Mutating an antibody Fv against Campylobacter acyl carrier protein

The target was acyl carrier protein from Campylobacter: MEEIRAIFKQIGKDEIDEFYEDLVFGGFIDSLDIINLVNAIENKFEIEIDLEDITPENFYSFQTIRELICKSQKK

The starting Fv, with heavy (H:) and light (L:) chains each numbered sequentially, was: VH: EVQLLESGGGLVQPGGSLRLSCAASGFTFSDYGMAWVRQAPGKGLEWVSLLSGGGGNTYYADSVKGRFTISRDNSKNTLFLQMNRLRVEDTAVYFCVRAVFDDFYIMDLWGRGTLVTVSS VL: DIQMTQSPSTLSASVGDRVTMTCRASQTTFLALAWYQQKPGKAPKLLIYQASTLQSGIPSRFSGSGSGTEFTLTISSLQPDDVATYYCQQSFGGFTFGLGTKVEIK

This is the structural model for those sequences.
Amino acid sequence: MEEIRAIFKQIGKDEIDEFYEDLVFGGFIDSLDIINLVNAIENKFEIEIDLEDITPENFYSFQTIRELICKSQKK
Amino acid sequence: EVQLLESGGGLVQPGGSLRLSCAASGFTFSDYGMAWVRQAPGKGLEWVSLLSGGGGNTYYADSVKGRFTISRDNSKNTLFLQMNRLRVEDTAVYFCVRAVFDDFYIMDLWGRGTLVTVSS
Amino acid sequence: DIQMTQSPSTLSASVGDRVTMTCRASQTTFLALAWYQQKPGKAPKLLIYQASTLQSGIPSRFSGSGSGTEFTLTISSLQPDDVATYYCQQSFGGFTFGLGTKVEIK
């Protein structure tokens, strides 16, 4: 969770923490923020996130983002 | 037979209120998200509101936020739209829509619509 | 919300023609795009979701392609039953529809 919080801080979304839910449909982050998150995640964890996995559900919360990172690491 | 049937449309003056209902049958209503989409006469489609299946999250288009309320009664397989402070630009056919969630909301089942006319 | 621009507004073609229409998004929708068919006086019908996945029961002459900000619906061989207005819809941020492409037969 600290790693994901640091990534949100890096993209200028410091107000978002592990207790936020519904990040995309709730309007806390938009598709441009997702581009920045994906780039930061891919660089930090040295992974490639598939385009088909870039969805509002996978970016629902810090927990779902962590699950997405784990999924992408197992390839 | 899988169906959505809207009711409650009609003529109303600006500033008035209407309550739309949508009766669902042929599927497990509580498992699905539901939405309202409208179409002004001779115009394109405009999303109005969505209610998620499991979490009870509600979403509204900016044009109706604060005026419209989406709700459901799972025991009656019924979706509602409470429309308050109606404006002439709310005149449209209102479609009840089933919103299947599979990473995205997918609007796969549509009712035939109910007409709301807002006019003096 | 993400704005959707469809083109052309109206498309006239002959039976059997390959027809193509486009949808452009103001921001990336990634793959979160659907296509609908609407005939006059009828409710819309889902054709394509997730940019390219054909809905069950839809003829294989319909196909979708694209990602990000540019998407295409193609009818490989236009049939009389395909006379309709076609709408795209993004579902990544809000649920915005395009203004539609009306398909007519010459």

All structures and outcomes here came from computer prediction, and none was measured in an assay.

The first trial made the mutation H:D103K in CDR-H3, and predicted binding became stronger. H:Asp103 had rested against the target's Thr55, whereas the lysine formed no lasting contact, so the benefit did not come from a new bond. Charge offered a plausible reason. The target's Glu52 and Glu57 lay nearby, and replacing a negative side chain with a positive one could have relieved repulsion without any need to touch them. This variant became the template, the best design so far and the basis for further mutations.

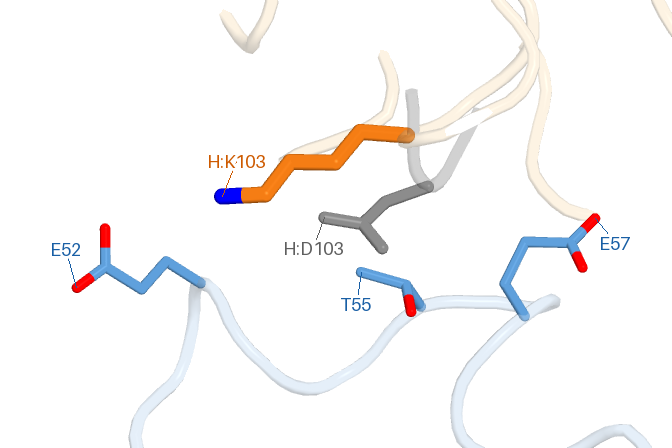
H:D103K is shown with the target's Glu52, Thr55 and Glu57, with the old side chain in gray, the new one in orange and target residues in blue. Only one of the repeated predictions is pictured each time, with dashes for its possible hydrogen bonds; some don't hold up in repeat predictions, and the text doesn't count them.

Trial 2 combined L:F30Y and L:L31F in CDR-L1. Predicted binding was far weaker, and the template was retained. L:Phe30 had sat on a largely hydrophobic patch formed by the target's Ser31, Ile34, Ile35, Leu51 and Ile54, with L:Leu31 beside it against Leu51 and Glu52. The variant could not be placed reliably on the target, so its contacts were unknown. Enlarging both neighbours may have crowded a close fit, but neither mutation could be blamed individually.

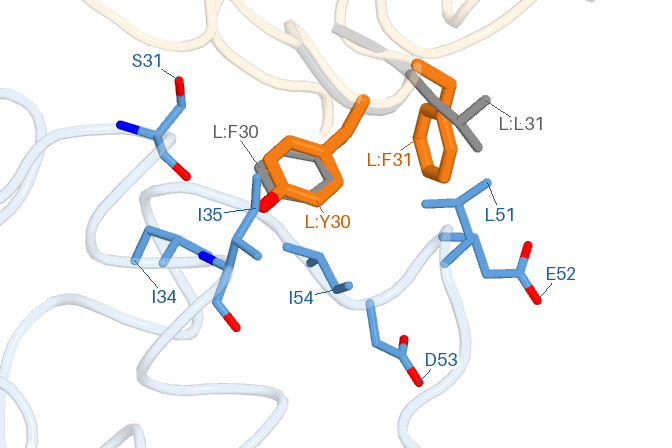
L:F30Y and L:L31F are overlaid on the template's pose, near target residues including Ile34, Ile35, Leu51, Glu52 and Ile54.

In trial 3, L:G94L in CDR-L3 strengthened predicted binding. The glycine had only grazed the target's Phe25, while the leucine packed against it, joining H:Tyr59, H:Tyr105 and L:Phe95 around that ring. Elsewhere, H:Phe104 lost contact with the target's Pro56. Covering more of an exposed aromatic residue with a nonpolar side chain apparently outweighed that loss, and L:Leu94 entered the template.

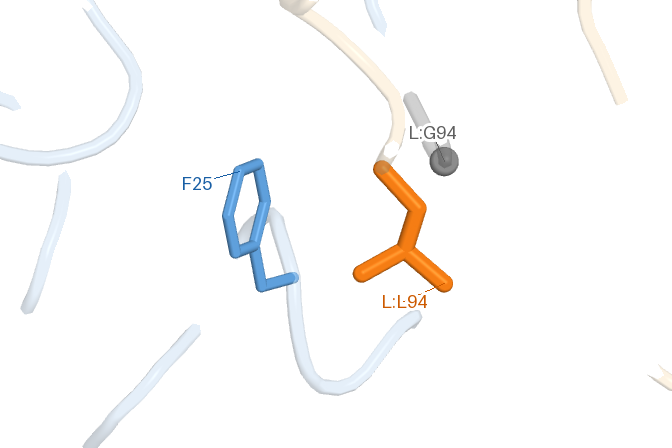
L:G94L is shown beside the target's Phe25.

Trial 4 paired H:Y105H in CDR-H3 with L:L94M and gave much weaker predicted binding. H:Tyr105 had lain against the target's Phe25 and Glu57. The histidine stayed on Phe25 and formed a hydrogen bond to Glu57, but the methionine only brushed Phe25, where leucine had packed. L:Gln27 also lost contact with the target's Leu32. A smaller, more polar ring and a more flexible chain may together have covered Phe25 less well, a cost that the new hydrogen bond did not seem to repay. Both mutations were discarded.

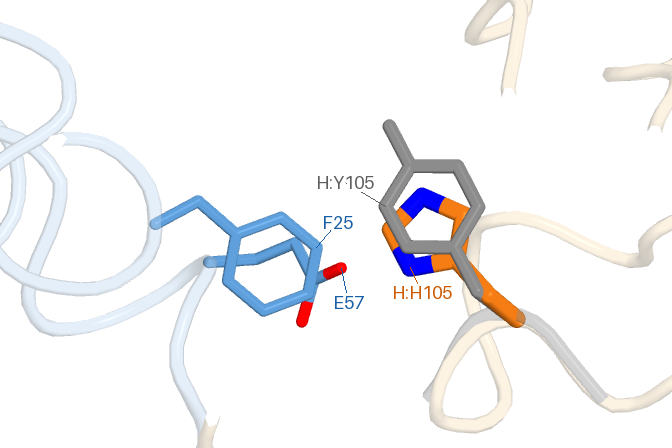
H:Y105H is shown with the target's Phe25 and Glu57.

Trial 5 introduced H:N57F in CDR-H2 and L:F92D in CDR-L3. Predicted binding weakened sharply, and the pair was dropped. H:Asn57 had been peripheral, just reaching the target's Asp22 and Tyr60. L:Phe92 had been central, nestled among the target's Val24, Ser31, Ile34, Ile54, Thr55 and Pro56. No dependable model of the complex emerged. Burying a charge in a mostly nonpolar site is costly, which made the aspartate the likelier cause, although the trial did not separate the two changes.

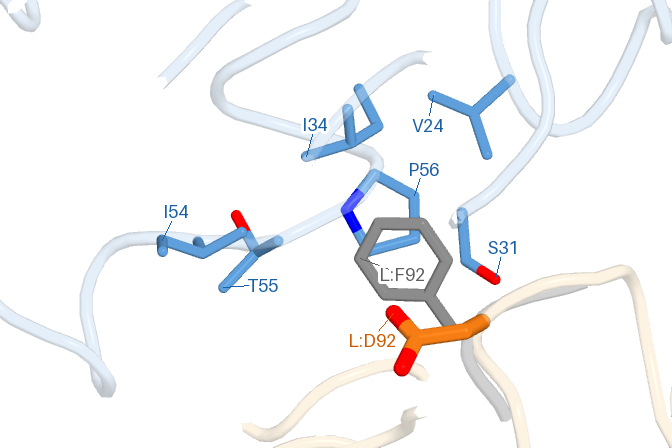
L:F92D is overlaid on the template's pose, among the target's Val24, Ser31, Ile34, Ile54, Thr55 and Pro56.

With L:F92W alone, trial 6 produced far weaker predicted binding. The tryptophan reached the same target residues as the phenylalanine and made a hydrogen bond to Ser31, while L:Gln27 came away from the target's Leu32. These contacts did little to explain so large a decline. The bigger ring may have strained a site better sized for phenylalanine, which remained in the template.

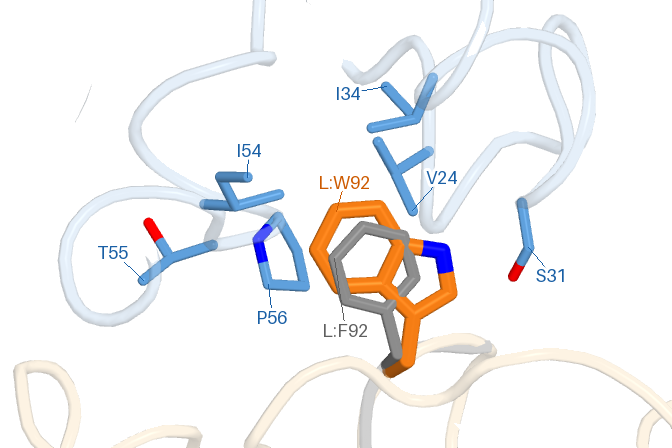
L:F92W is shown among the target's Val24, Ser31, Ile34, Ile54, Thr55 and Pro56.

Trial 7 tested H:Y105K together with L:F30Y, and predicted binding was much weaker than the template's. The lysine kept no stable contact, giving up the tyrosine's packing on the target's Phe25 and Glu57. L:Tyr30 still lay against the target's Ser31, Ile34, Leu51 and Ile54, and it hydrogen-bonded to the backbone at Ser31 and Ile35, but it no longer packed on Ile35. Losing an aromatic ring at one site and pushing a hydroxyl into a greasy patch at the other could each have hurt. Neither change was kept.

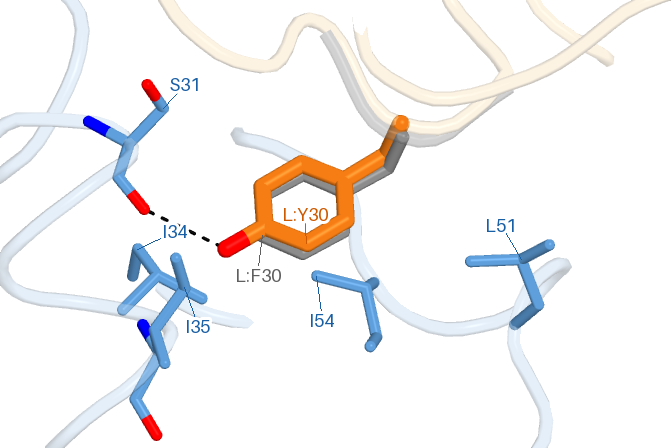
L:F30Y is shown with the target's Ser31, Ile34, Ile35, Leu51 and Ile54.

Trial 8 brought together H:F104Y in CDR-H3 and L:G93S in CDR-L3. The result was stronger predicted binding. H:Phe104 had packed only on the target's Thr55; the tyrosine kept that contact, regained Pro56 and hydrogen-bonded to the backbone of Ile54. L:Ser93 lightly touched the target's Val24 and Phe25, where glycine had made no consistent contact, and H:Tyr105 lost its packing on Glu57. Ile54 lay in a loop, where backbone groups are often free to take a partner, so a hydroxyl may have suited this spot. The serine could also have helped by shaping CDR-L3. The credit stayed with the pair, and both were carried forward.

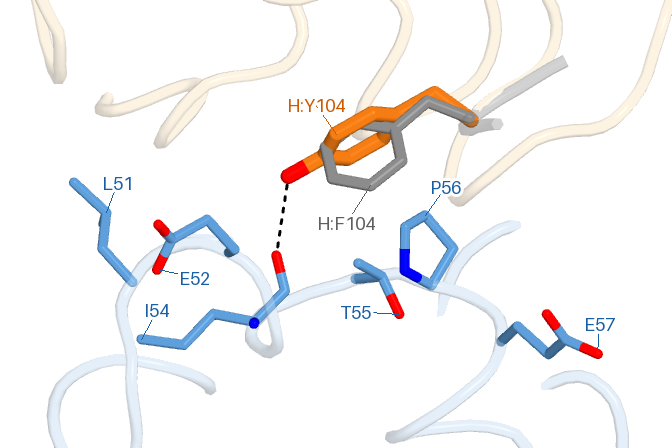
H:F104Y is shown near target residues including Ile54, Thr55, Pro56 and Glu57.

In trial 9, H:Y59F in CDR-H2 and L:Q27L in CDR-L1 weakened predicted binding. H:Phe59 still packed on the target's Asp22 and Phe25, and L:Leu27 on its Leu32, but the tyrosine's hydrogen bond to Asp22 and the glutamine's to Ser31 were gone. H:Asn57 picked up a hydrogen bond to Asp22, while L:Thr28 lost its packing on Ser31. The original polar groups seemed to be doing useful work that nonpolar replacements could not, though their separate contributions were unresolved. The template was unchanged.

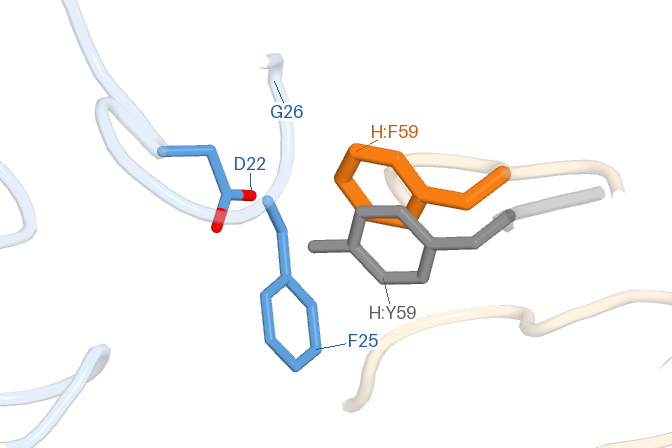
H:Y59F is shown with the target's Asp22, Phe25 and Gly26.

The mutation in trial 10 was L:F30L, which left predicted binding far weaker. Leucine held on to the target's Leu51 and Ile54 but fell short of Ser31, Ile34 and Ile35, and L:Phe92 lost contact with Ile54 as well. Being hydrophobic was evidently not enough here. The broad phenyl ring appeared necessary to span the patch and perhaps to support its aromatic neighbour, so L:Phe30 stayed.

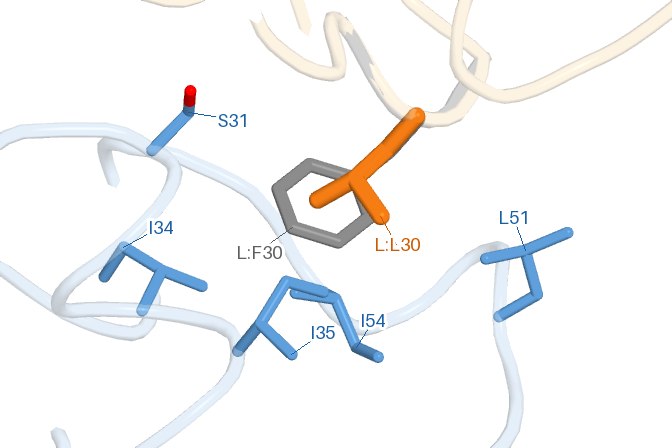
L:F30L is shown with the target's Ser31, Ile34, Ile35, Leu51 and Ile54.

Weaker predicted binding followed H:Y105N in trial 11. The tyrosine had packed on the target's Phe25, whereas the short, polar asparagine made only glancing contact with Phe25 and Glu57. The contact between L:Gln27 and the target's Leu32 also disappeared. This single mutation supported the idea that Phe25 favored a large ring at this position, and it was not adopted.

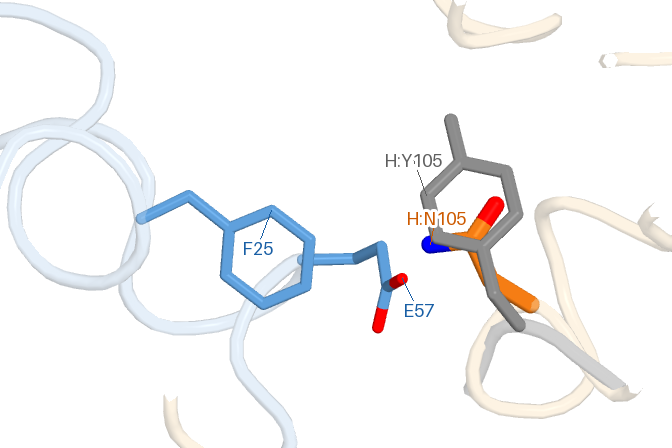
H:Y105N is shown with the target's Phe25 and Glu57.

Trial 12 made L:F30E, and predicted binding became drastically weaker. The phenylalanine's contacts across the target's Ser31, Ile34, Ile35, Leu51 and Ile54 could not be compared with new ones, because the variant's position on the target was too uncertain. Glutamate probably suffered twice, lacking the ring's nonpolar surface and bringing a negative charge to a hydrophobic patch on an acidic protein. The template was retained.

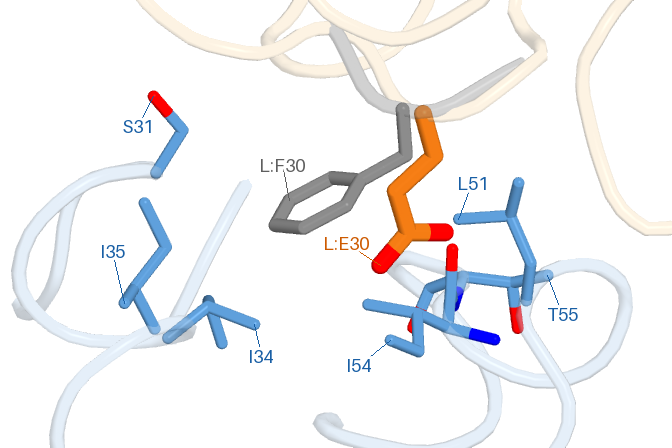
L:F30E is overlaid on the template's pose, near the target's Ser31, Ile34, Ile35, Leu51, Ile54 and Thr55.

Trial 13 combined H:K103G with the reversion L:L94G, giving weaker predicted binding. In this template, H:Lys103 had skimmed the target's Glu52, Thr55 and Pro56. The glycine used its backbone to hydrogen-bond with the target's Glu57, including the backbone of that residue, while L:Gly94 gave up the leucine's packing on Phe25. The decline agreed with the benefit of leucine in trial 3, but the lost positive charge or looser loops could also have contributed. Lysine and leucine both stayed.

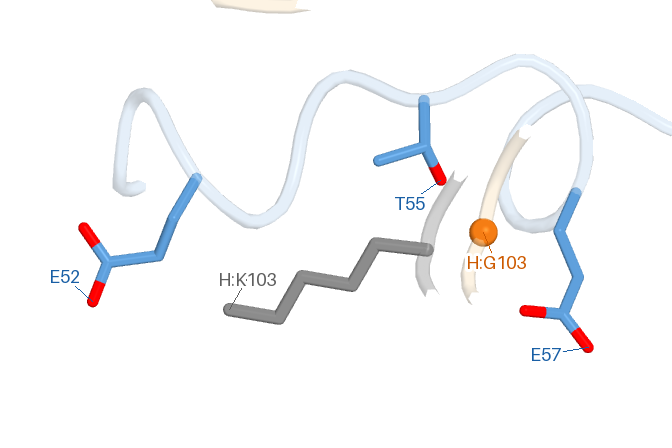
H:K103G is shown with the target's Glu52, Thr55 and Glu57.

Under H:Y59I, in trial 14, predicted binding was far weaker. Isoleucine still packed on the target's Phe25 but lost both the hydrogen bond and the packing with Asp22. The disturbance spread: H:Tyr104 lost its bond to the target's Ile54 backbone and its contact with Pro56, and L:Gln27 left Leu32. H:Tyr59 may therefore have helped set the angle of the whole Fv, using its ring to reach Asp22 and its hydroxyl to hold it. It was kept.

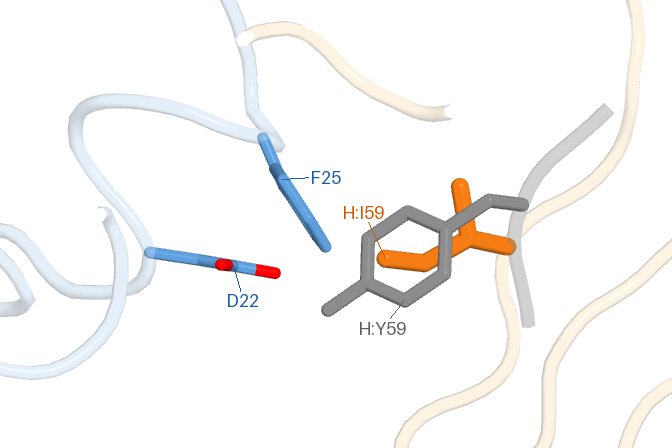
H:Y59I is shown with the target's Asp22 and Phe25.

Trial 15 tested H:Y105K by itself, and predicted binding weakened. This time the lysine did pack on the target's Phe25, as the tyrosine had, but neighbouring H:Tyr104 lost its hydrogen bond to the Ile54 backbone and its packing on Pro56. A flexible chain may have supported CDR-H3 less well than a rigid ring. Positive charge was thus no general recipe on this acidic target, and H:Tyr105 remained.

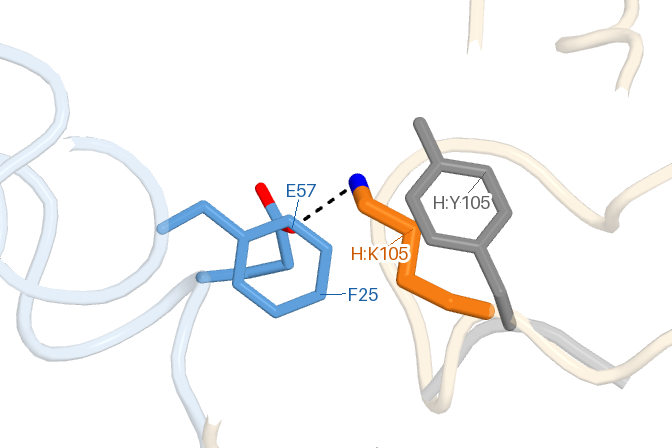
H:Y105K is shown with the target's Phe25 and Glu57.

The best design overall came from trial 8 and carried H:D103K, H:F104Y, L:G93S and L:G94L. Its interface was modelled with confidence, and its predicted binding was far stronger than that of the starting Fv. Its sequence was: VH: EVQLLESGGGLVQPGGSLRLSCAASGFTFSDYGMAWVRQAPGKGLEWVSLLSGGGGNTYYADSVKGRFTISRDNSKNTLFLQMNRLRVEDTAVYFCVRAVFDKYYIMDLWGRGTLVTVSS VL: DIQMTQSPSTLSASVGDRVTMTCRASQTTFLALAWYQQKPGKAPKLLIYQASTLQSGIPSRFSGSGSGTEFTLTISSLQPDDVATYYCQQSFSLFTFGLGTKVEIK

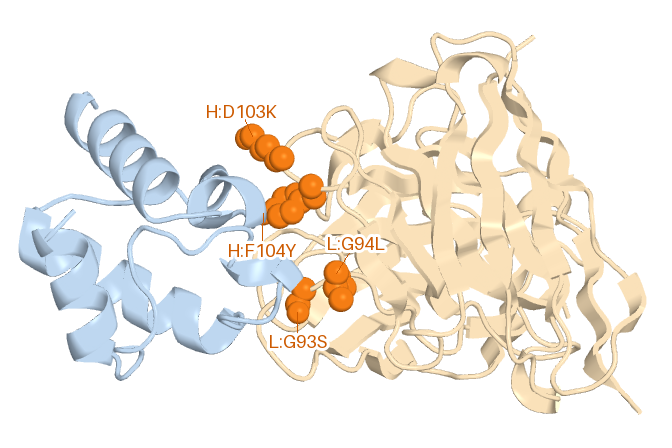
The whole final complex is shown with the target in pale blue, the Fv in pale orange and the side chains that differ from the start as orange spheres.

For this target, the predictions favored phenylalanine at both L:30 and L:92, covering the hydrophobic surface around the target's Ile34 and Ile54. They favored surrounding the target's Phe25 with H:Tyr59, H:Tyr105, L:Leu94 and the untested L:Phe95. The preferred polar groups had well-placed partners on the target: H:Tyr59 with Asp22, L:Gln27 with Ser31 and H:Tyr104 with the Ile54 backbone, although the latter two were tested only alongside other mutations, L:G93S in the case of H:Tyr104. Near the target's Glu52 and Glu57, lysine was preferred to aspartate at H:103. The changes that the predictions argued against were resizing or charging the two central phenylalanines, replacing the tyrosines at H:59 and H:105, and giving up close nonpolar packing for the sake of an extra hydrogen bond.